# Side-chain swaps in a minibinder against a DUF971 protein

The target was a bacterial DUF971 domain-containing protein. Its binding site combined several strands, one with an edge open to backbone pairing, with neighboring loops and short helical segments. The binder, a 93-residue minibinder, met this surface with an N-terminal strand and three helices.

Target sequence: MGVNKKTFAKEVSVNTAEQTLTIIWGDGHQTVFPLEGLRKSCPCAVCAGGHENMGKPIDPDIFKKPPTQTWTITNLEEMGNYAVQIYWGDGHNTGIYQWESLRSMCPCDICQPE

Starting binder sequence: NITLPPSLDEEEDEEKKEEYRKRFRQLFKDVKRLLIRLIKKEKKTNDKKLKKIVKDILNFYHEAIRYFKKGDPYRALYLAMNLQDYIQYYLQQ

All structures and the direction of every binding change were computed, and none was checked by measurement. Each candidate was made from, and compared with, the best design up to that point, called the parent sequence. All swaps were in the binder.

## The strand pairing and the helix 3 face

The first candidate carried p.Ile2Glu/p.Pro5Glu/p.Met81Asn/p.Asn82Pro. Binder Ile2 had paired its backbone with target Val14 and rested on Ile73, Thr74 and Leu76, while Pro5 and Met81 only grazed the target. Binder Asn82 had lain against target Cys44 and Met54 and hydrogen-bonded to the backbone of Ala45 and Thr94. Our calculations indicated that the combination strongly disfavored complex formation. No reliable bound arrangement emerged. A charge in a largely nonpolar patch and a proline within helix 3 were both plausible causes, but neither was isolated.

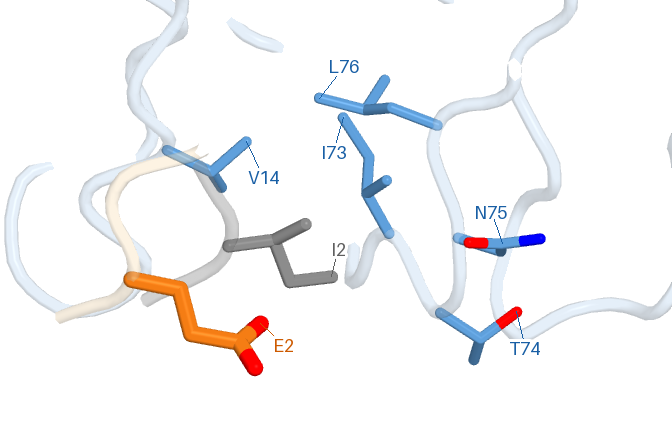
Close-up of p.Ile2Glu, with the old side chain gray, the new one orange, and target Val14, Ile73, Thr74, Asn75 and Leu76 blue. Here and below, any dashes link polar atoms that lie close in one sampled model; the text follows the consensus of the predictions, so the two can differ.

The swap p.Met81Ile replaced a methionine that lightly brushed target Gln85, Asn93 and Thr94. In this variant, the predicted association was stronger than in the parent sequence, and the swap was carried forward. Ile81 still only skimmed target Gln85 and Thr94, while binder Asn1 gained contact with target Val14. The shorter, less flexible side chain may have fitted better, although the local contacts did not explain the gain.

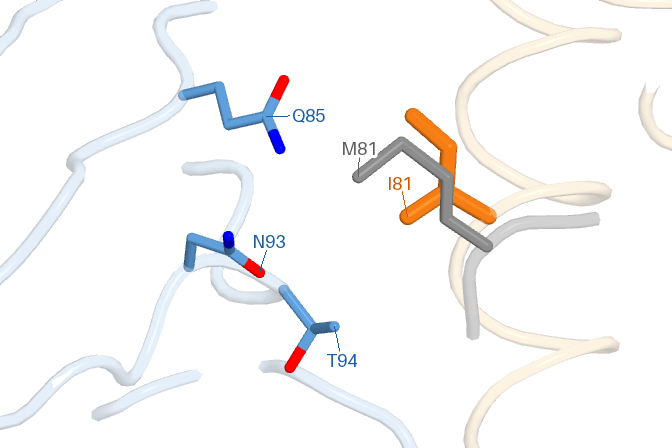
The p.Met81Ile swap beside target Gln85, Asn93 and Thr94.

The next candidate combined p.Asn1Thr/p.Arg23Asn/p.Glu63Leu/p.Leu77Trp. Binder Asn1 had contacted target Val14 and the Thr16 backbone, and Arg23 had formed a salt bridge with target Glu77. Binder Glu63 had hydrogen-bonded to target His51, and Leu77 had leaned on target Met79. With the parent sequence as reference, computed affinity decreased sharply. The binder could not be placed with confidence. Lost polar pairings or crowding by tryptophan may have contributed.

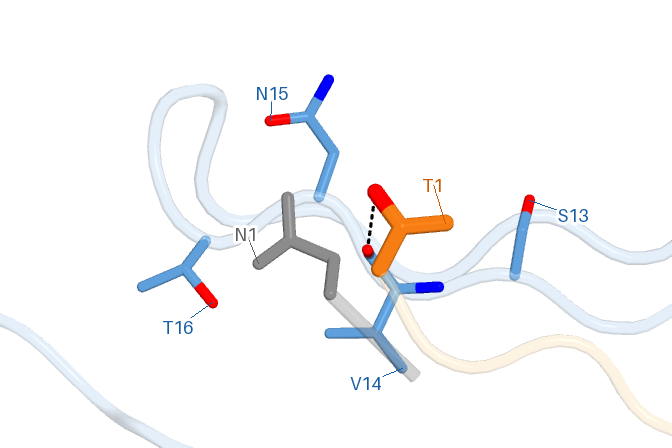
The p.Asn1Thr swap with target Ser13, Val14, Asn15 and Thr16.

In p.Arg75Glu, the original arginine had both lain against and hydrogen-bonded to target Tyr82. Predicted affinity was greatly diminished relative to the parent sequence. No dependable complex was obtained. Arginine's long chain and flat, cationic tip can complement an aromatic ring, and a shorter, negative glutamate was probably a poor substitute.

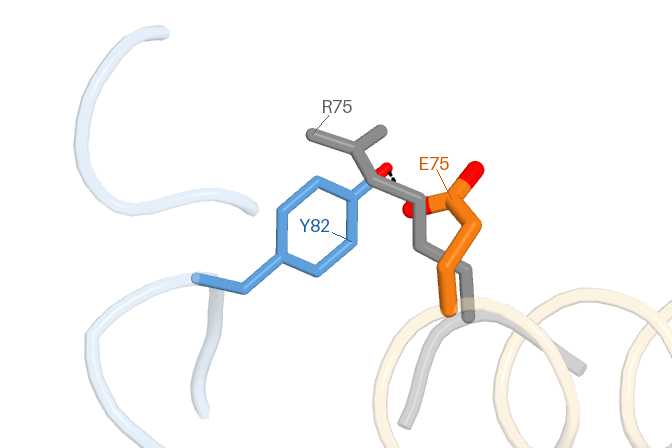
The p.Arg75Glu swap next to target Tyr82.

The swap p.Ile81Glu changed the residue skimming target Gln85 and Thr94. The modelled effect was weaker binding. The bound arrangement was uncertain, but the position may have been too sheltered for a carboxylate, which needs water or a polar partner.

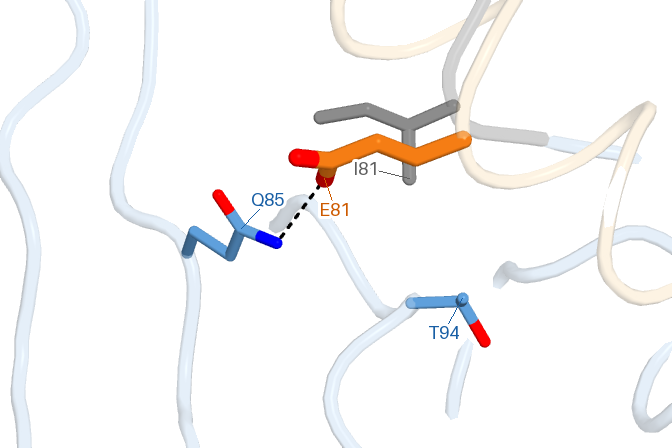
The p.Ile81Glu swap near target Gln85 and Thr94.

## Helices 1 and 2 at target Glu77 and His51

On helix 1, p.Lys16Tyr replaced a lysine in marginal contact with target Glu77. Introduced into the binder, it lowered the predicted affinity. Tyr16 found no steady partner, and binder Thr3, Tyr20 and Leu77 lost interactions with target Ser13, Glu77 and Met79, respectively. Even a loosely placed positive charge may have helped hold this helix near the acidic target residue.

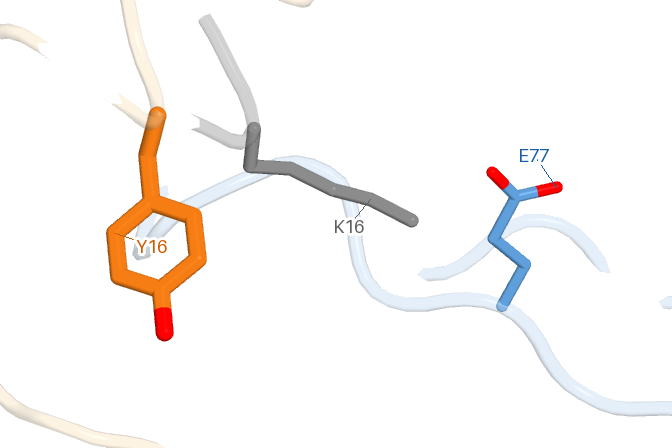
The p.Lys16Tyr swap with target Glu77.

On helix 2, p.Glu63Met exchanged the glutamate that hydrogen-bonded to target His51. The calculations indicated that this swap disfavored complex formation. Met63 made no lasting target contact. Binder Asp56 and Tyr78 gained hydrogen bonds to target His51 and Gln98, respectively, but binder Asn82 lost its hold on target Cys44 and the Ala45 backbone. The glutamate may therefore have helped to seat the neighboring helix as well.

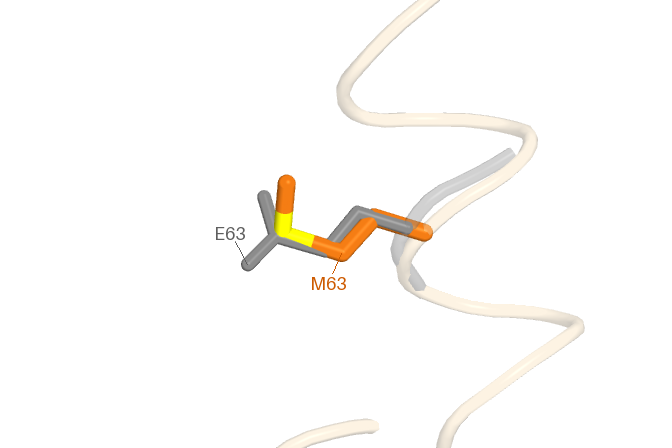
The p.Glu63Met swap, with the old binder laid onto the new pose and no target residue close enough to be drawn.

The swap p.Asp56Gln altered an aspartate at the fringe of target His51. In this candidate, the modelled association was weaker than in the parent sequence. Gln56 grazed target Glu52 instead. Despite added contacts on helix 3, binder Phe60 lost target Met54, and binder Glu63 lost its hydrogen bond to target His51. This again suggested that acidic side chains suited the histidine's surroundings.

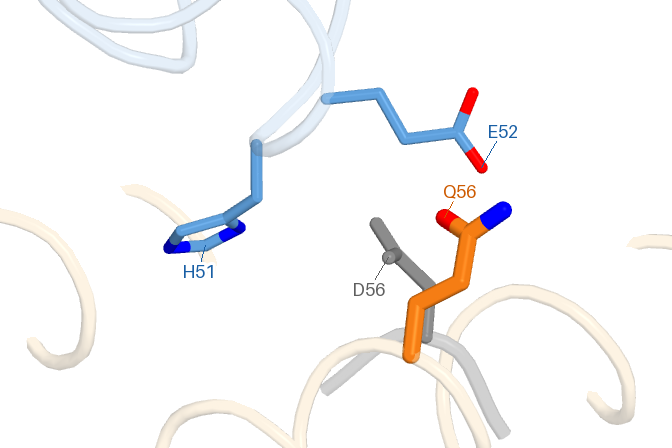
The p.Asp56Gln swap beside target His51 and Glu52.

The pair p.Asp13Leu/p.Phe60Met involved both helices. Asp13 had no steady target contact, whereas Phe60 had rested against target Ala45, His51 and Met54. Computed affinity increased over that of the parent sequence, and both swaps were kept. Leu13 reached target Gly80 and Asn81, Met60 retained target His51 and Met54, and binder Ser7 gained a hydrogen bond to target Glu78. Either the new nonpolar contact or methionine's more adaptable shape could have been responsible.

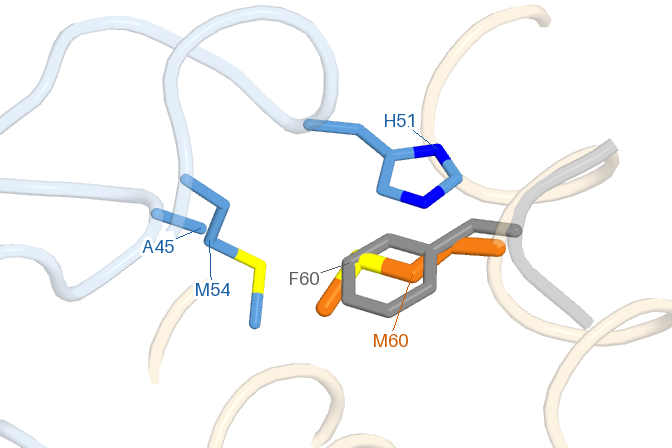
The p.Phe60Met swap against target Ala45, His51 and Met54.

## The helical surface and the N-terminal segment

The swap p.Asn82Thr replaced the asparagine that touched target Cys44 and Met54 and hydrogen-bonded to the Ala45 and Thr94 backbone. Predicted affinity was diminished versus the parent sequence. Thr82 kept only the contact with target Met54, although binder Tyr78 gained contacts with target Tyr82 and Gln98. Threonine probably lacked the reach and geometry with which the amide bridged separate stretches of target backbone.

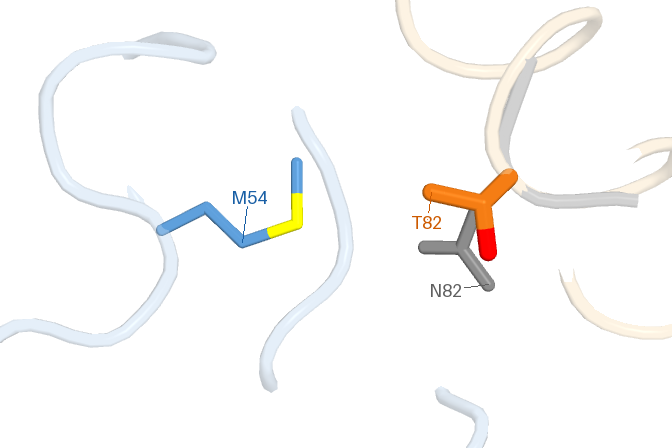
The p.Asn82Thr swap near target Met54, with the old binder laid onto the new pose.

Another candidate carried p.Tyr20Phe/p.Asn59Lys/p.Tyr74Phe/p.Tyr89His. Binder Tyr20 had hydrogen-bonded to target Glu77 and the Glu78 backbone while lying on Met79. Asn59 had grazed target His51, Tyr74 had covered target Met79 and Gly80, and Tyr89 had touched target Val46. Together the swaps were predicted to improve binding, and all entered the parent sequence. Phe20 gave up the hydrogen bonds but stayed on target Met79, Phe74 added target Tyr82, and Lys59 and His89 kept their predecessors' partners. Elsewhere, binder Leu13 lost its contacts and binder Glu19 approached the like-charged target Glu77. Ring packing may have mattered more than the hydroxyl groups, but no single swap could be credited.

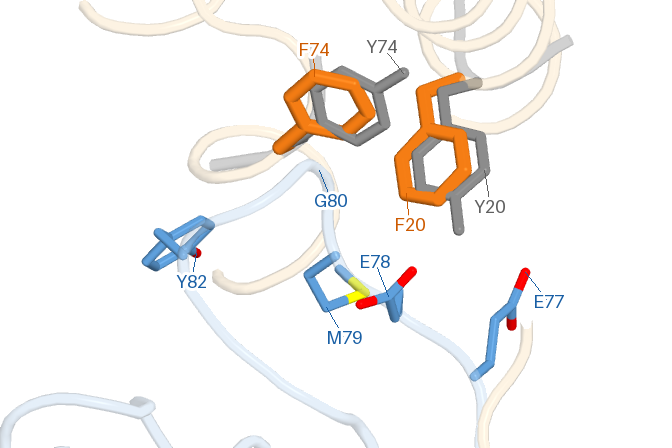
The p.Tyr74Phe and p.Tyr20Phe swaps with target Glu77, Glu78, Met79, Gly80 and Tyr82.

The swap p.Asp85Arg reversed the charge of a residue resting on target Thr94. Once introduced, it compromised the computed affinity. Arg85 kept that contact, and binder Leu13 regained target Gly80, so the contacts did not account for the decline. A short side chain may simply have fitted better.

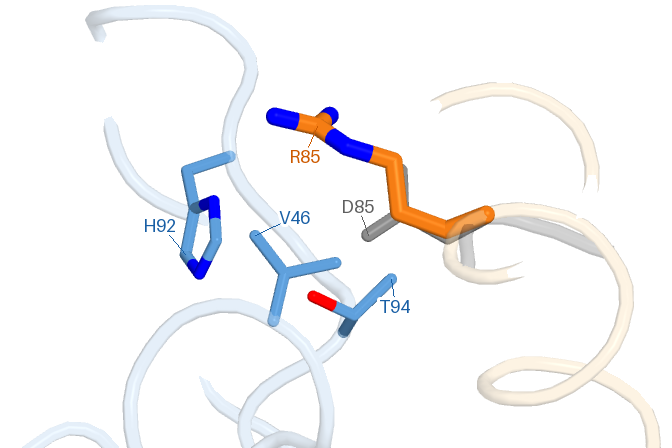
The p.Asp85Arg swap among target Val46, His92 and Thr94.

Just after the binder's strand, p.Pro5Arg replaced a proline that scarcely reached target Glu78. Our calculations indicated that the swap favored complex formation, and it was carried forward. Arg5 lay along target Glu11 and formed a salt bridge with it. Binder Asn1, Thr3 and Pro6 gained contacts with target Thr16, Glu11 and Ala9, respectively, while binder Leu4 lost packing against target Val12 and Trp99. The new charge pair probably helped secure the end of the strand.

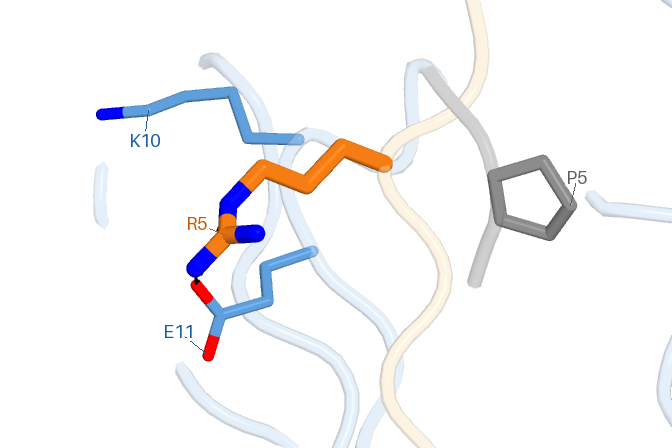
The p.Pro5Arg swap beside target Lys10 and Glu11, with the old binder laid onto the new pose.

In p.Lys59Tyr, the outgoing lysine had made only glancing contact with target His51. The modelled association was about as strong as in the parent sequence, which was left unchanged. Tyr59 settled against the histidine, suggesting that closer packing here added little.

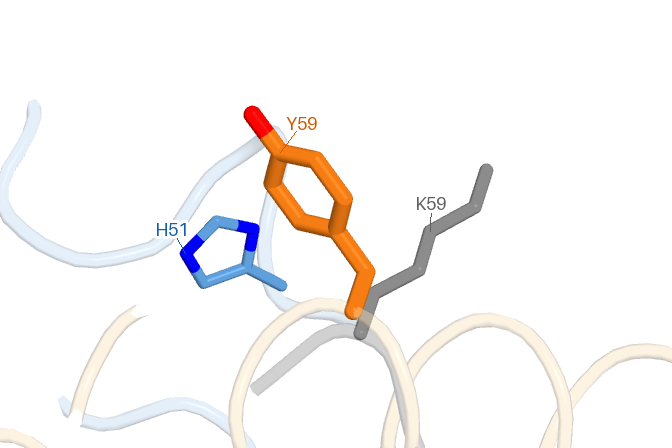
The p.Lys59Tyr swap next to target His51.

The swap p.Arg75Phe put an aromatic ring in place of the arginine lying against target Tyr82. Relative to the parent sequence, predicted affinity decreased. Phe75 still met that tyrosine and hydrogen-bonded to it through the binder's backbone, while binder Ile2 lost contact with target Asn75. Taken with the glutamate result, this suggested that arginine's positive charge supplied something that packing alone did not.

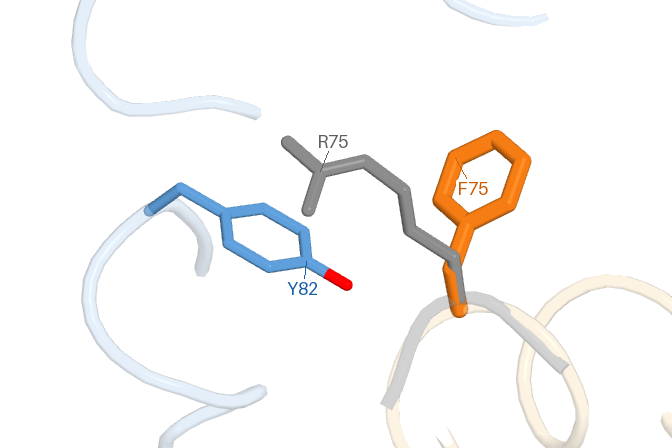
The p.Arg75Phe swap with target Tyr82.

The pair p.Thr3Ile/p.Asp85Glu changed residues that rested on target Glu11 and Thr94, respectively. The combination was predicted to weaken binding. Ile3 stayed on target Glu11, and Glu85 added contact with target Val46 and a hydrogen bond to Thr94, so the contacts left the decline unexplained. A nonpolar group beside a charge, or a longer side chain at position 85, may have carried a cost.

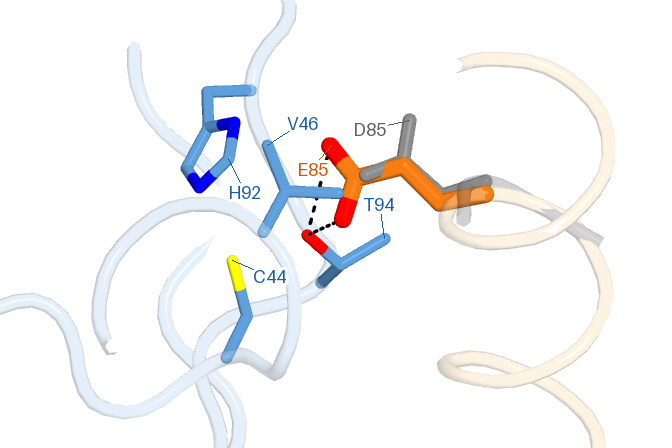
The p.Asp85Glu swap among target Cys44, Val46, His92 and Thr94.

## The whole interface

The best design carried p.Pro5Arg/p.Asp13Leu/p.Tyr20Phe/p.Asn59Lys/p.Phe60Met/p.Tyr74Phe/p.Met81Ile/p.Tyr89His. Its predicted binding was far better than that of the starting binder, and its interface was modelled with confidence.

Final binder sequence: NITLRPSLDEEELEEKKEEFRKRFRQLFKDVKRLLIRLIKKEKKTNDKKLKKIVKDILKMYHEAIRYFKKGDPFRALYLAINLQDYIQHYLQQ

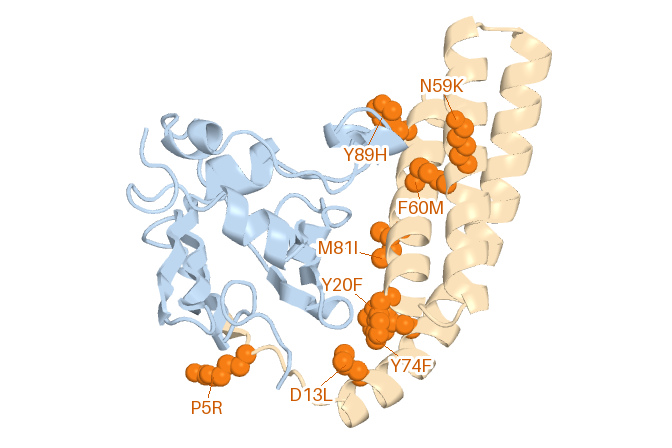
The whole final complex, with the target pale blue, the binder pale orange and side chains that differ from the start as orange spheres.

The predictions favored a binder whose N-terminal strand paired with target Val12 and Val14, with nonpolar Ile2 and Leu4 against target Leu76 and an arginine at position 5 reaching target Glu11. The favored designs set aromatic rings at positions 20 and 74 on target Met79, Met60 and Tyr78 on target Met54, and Tyr86 and His89 on target Val46, although these contributions were not tested singly.

The calculations also favored basic helix 1 residues near target Glu77, acidic residues at binder positions 56 and 63 around target His51, and Arg75 against target Tyr82. Near target Thr94, they preferred a compact nonpolar Ile81, a backbone-bridging Asn82 and a short Asp85. They argued against glutamate at positions 75 and 81, an aromatic ring in place of Lys16 or Arg75, and replacing Asn82, and they showed that extra contacts alone did not ensure stronger predicted binding.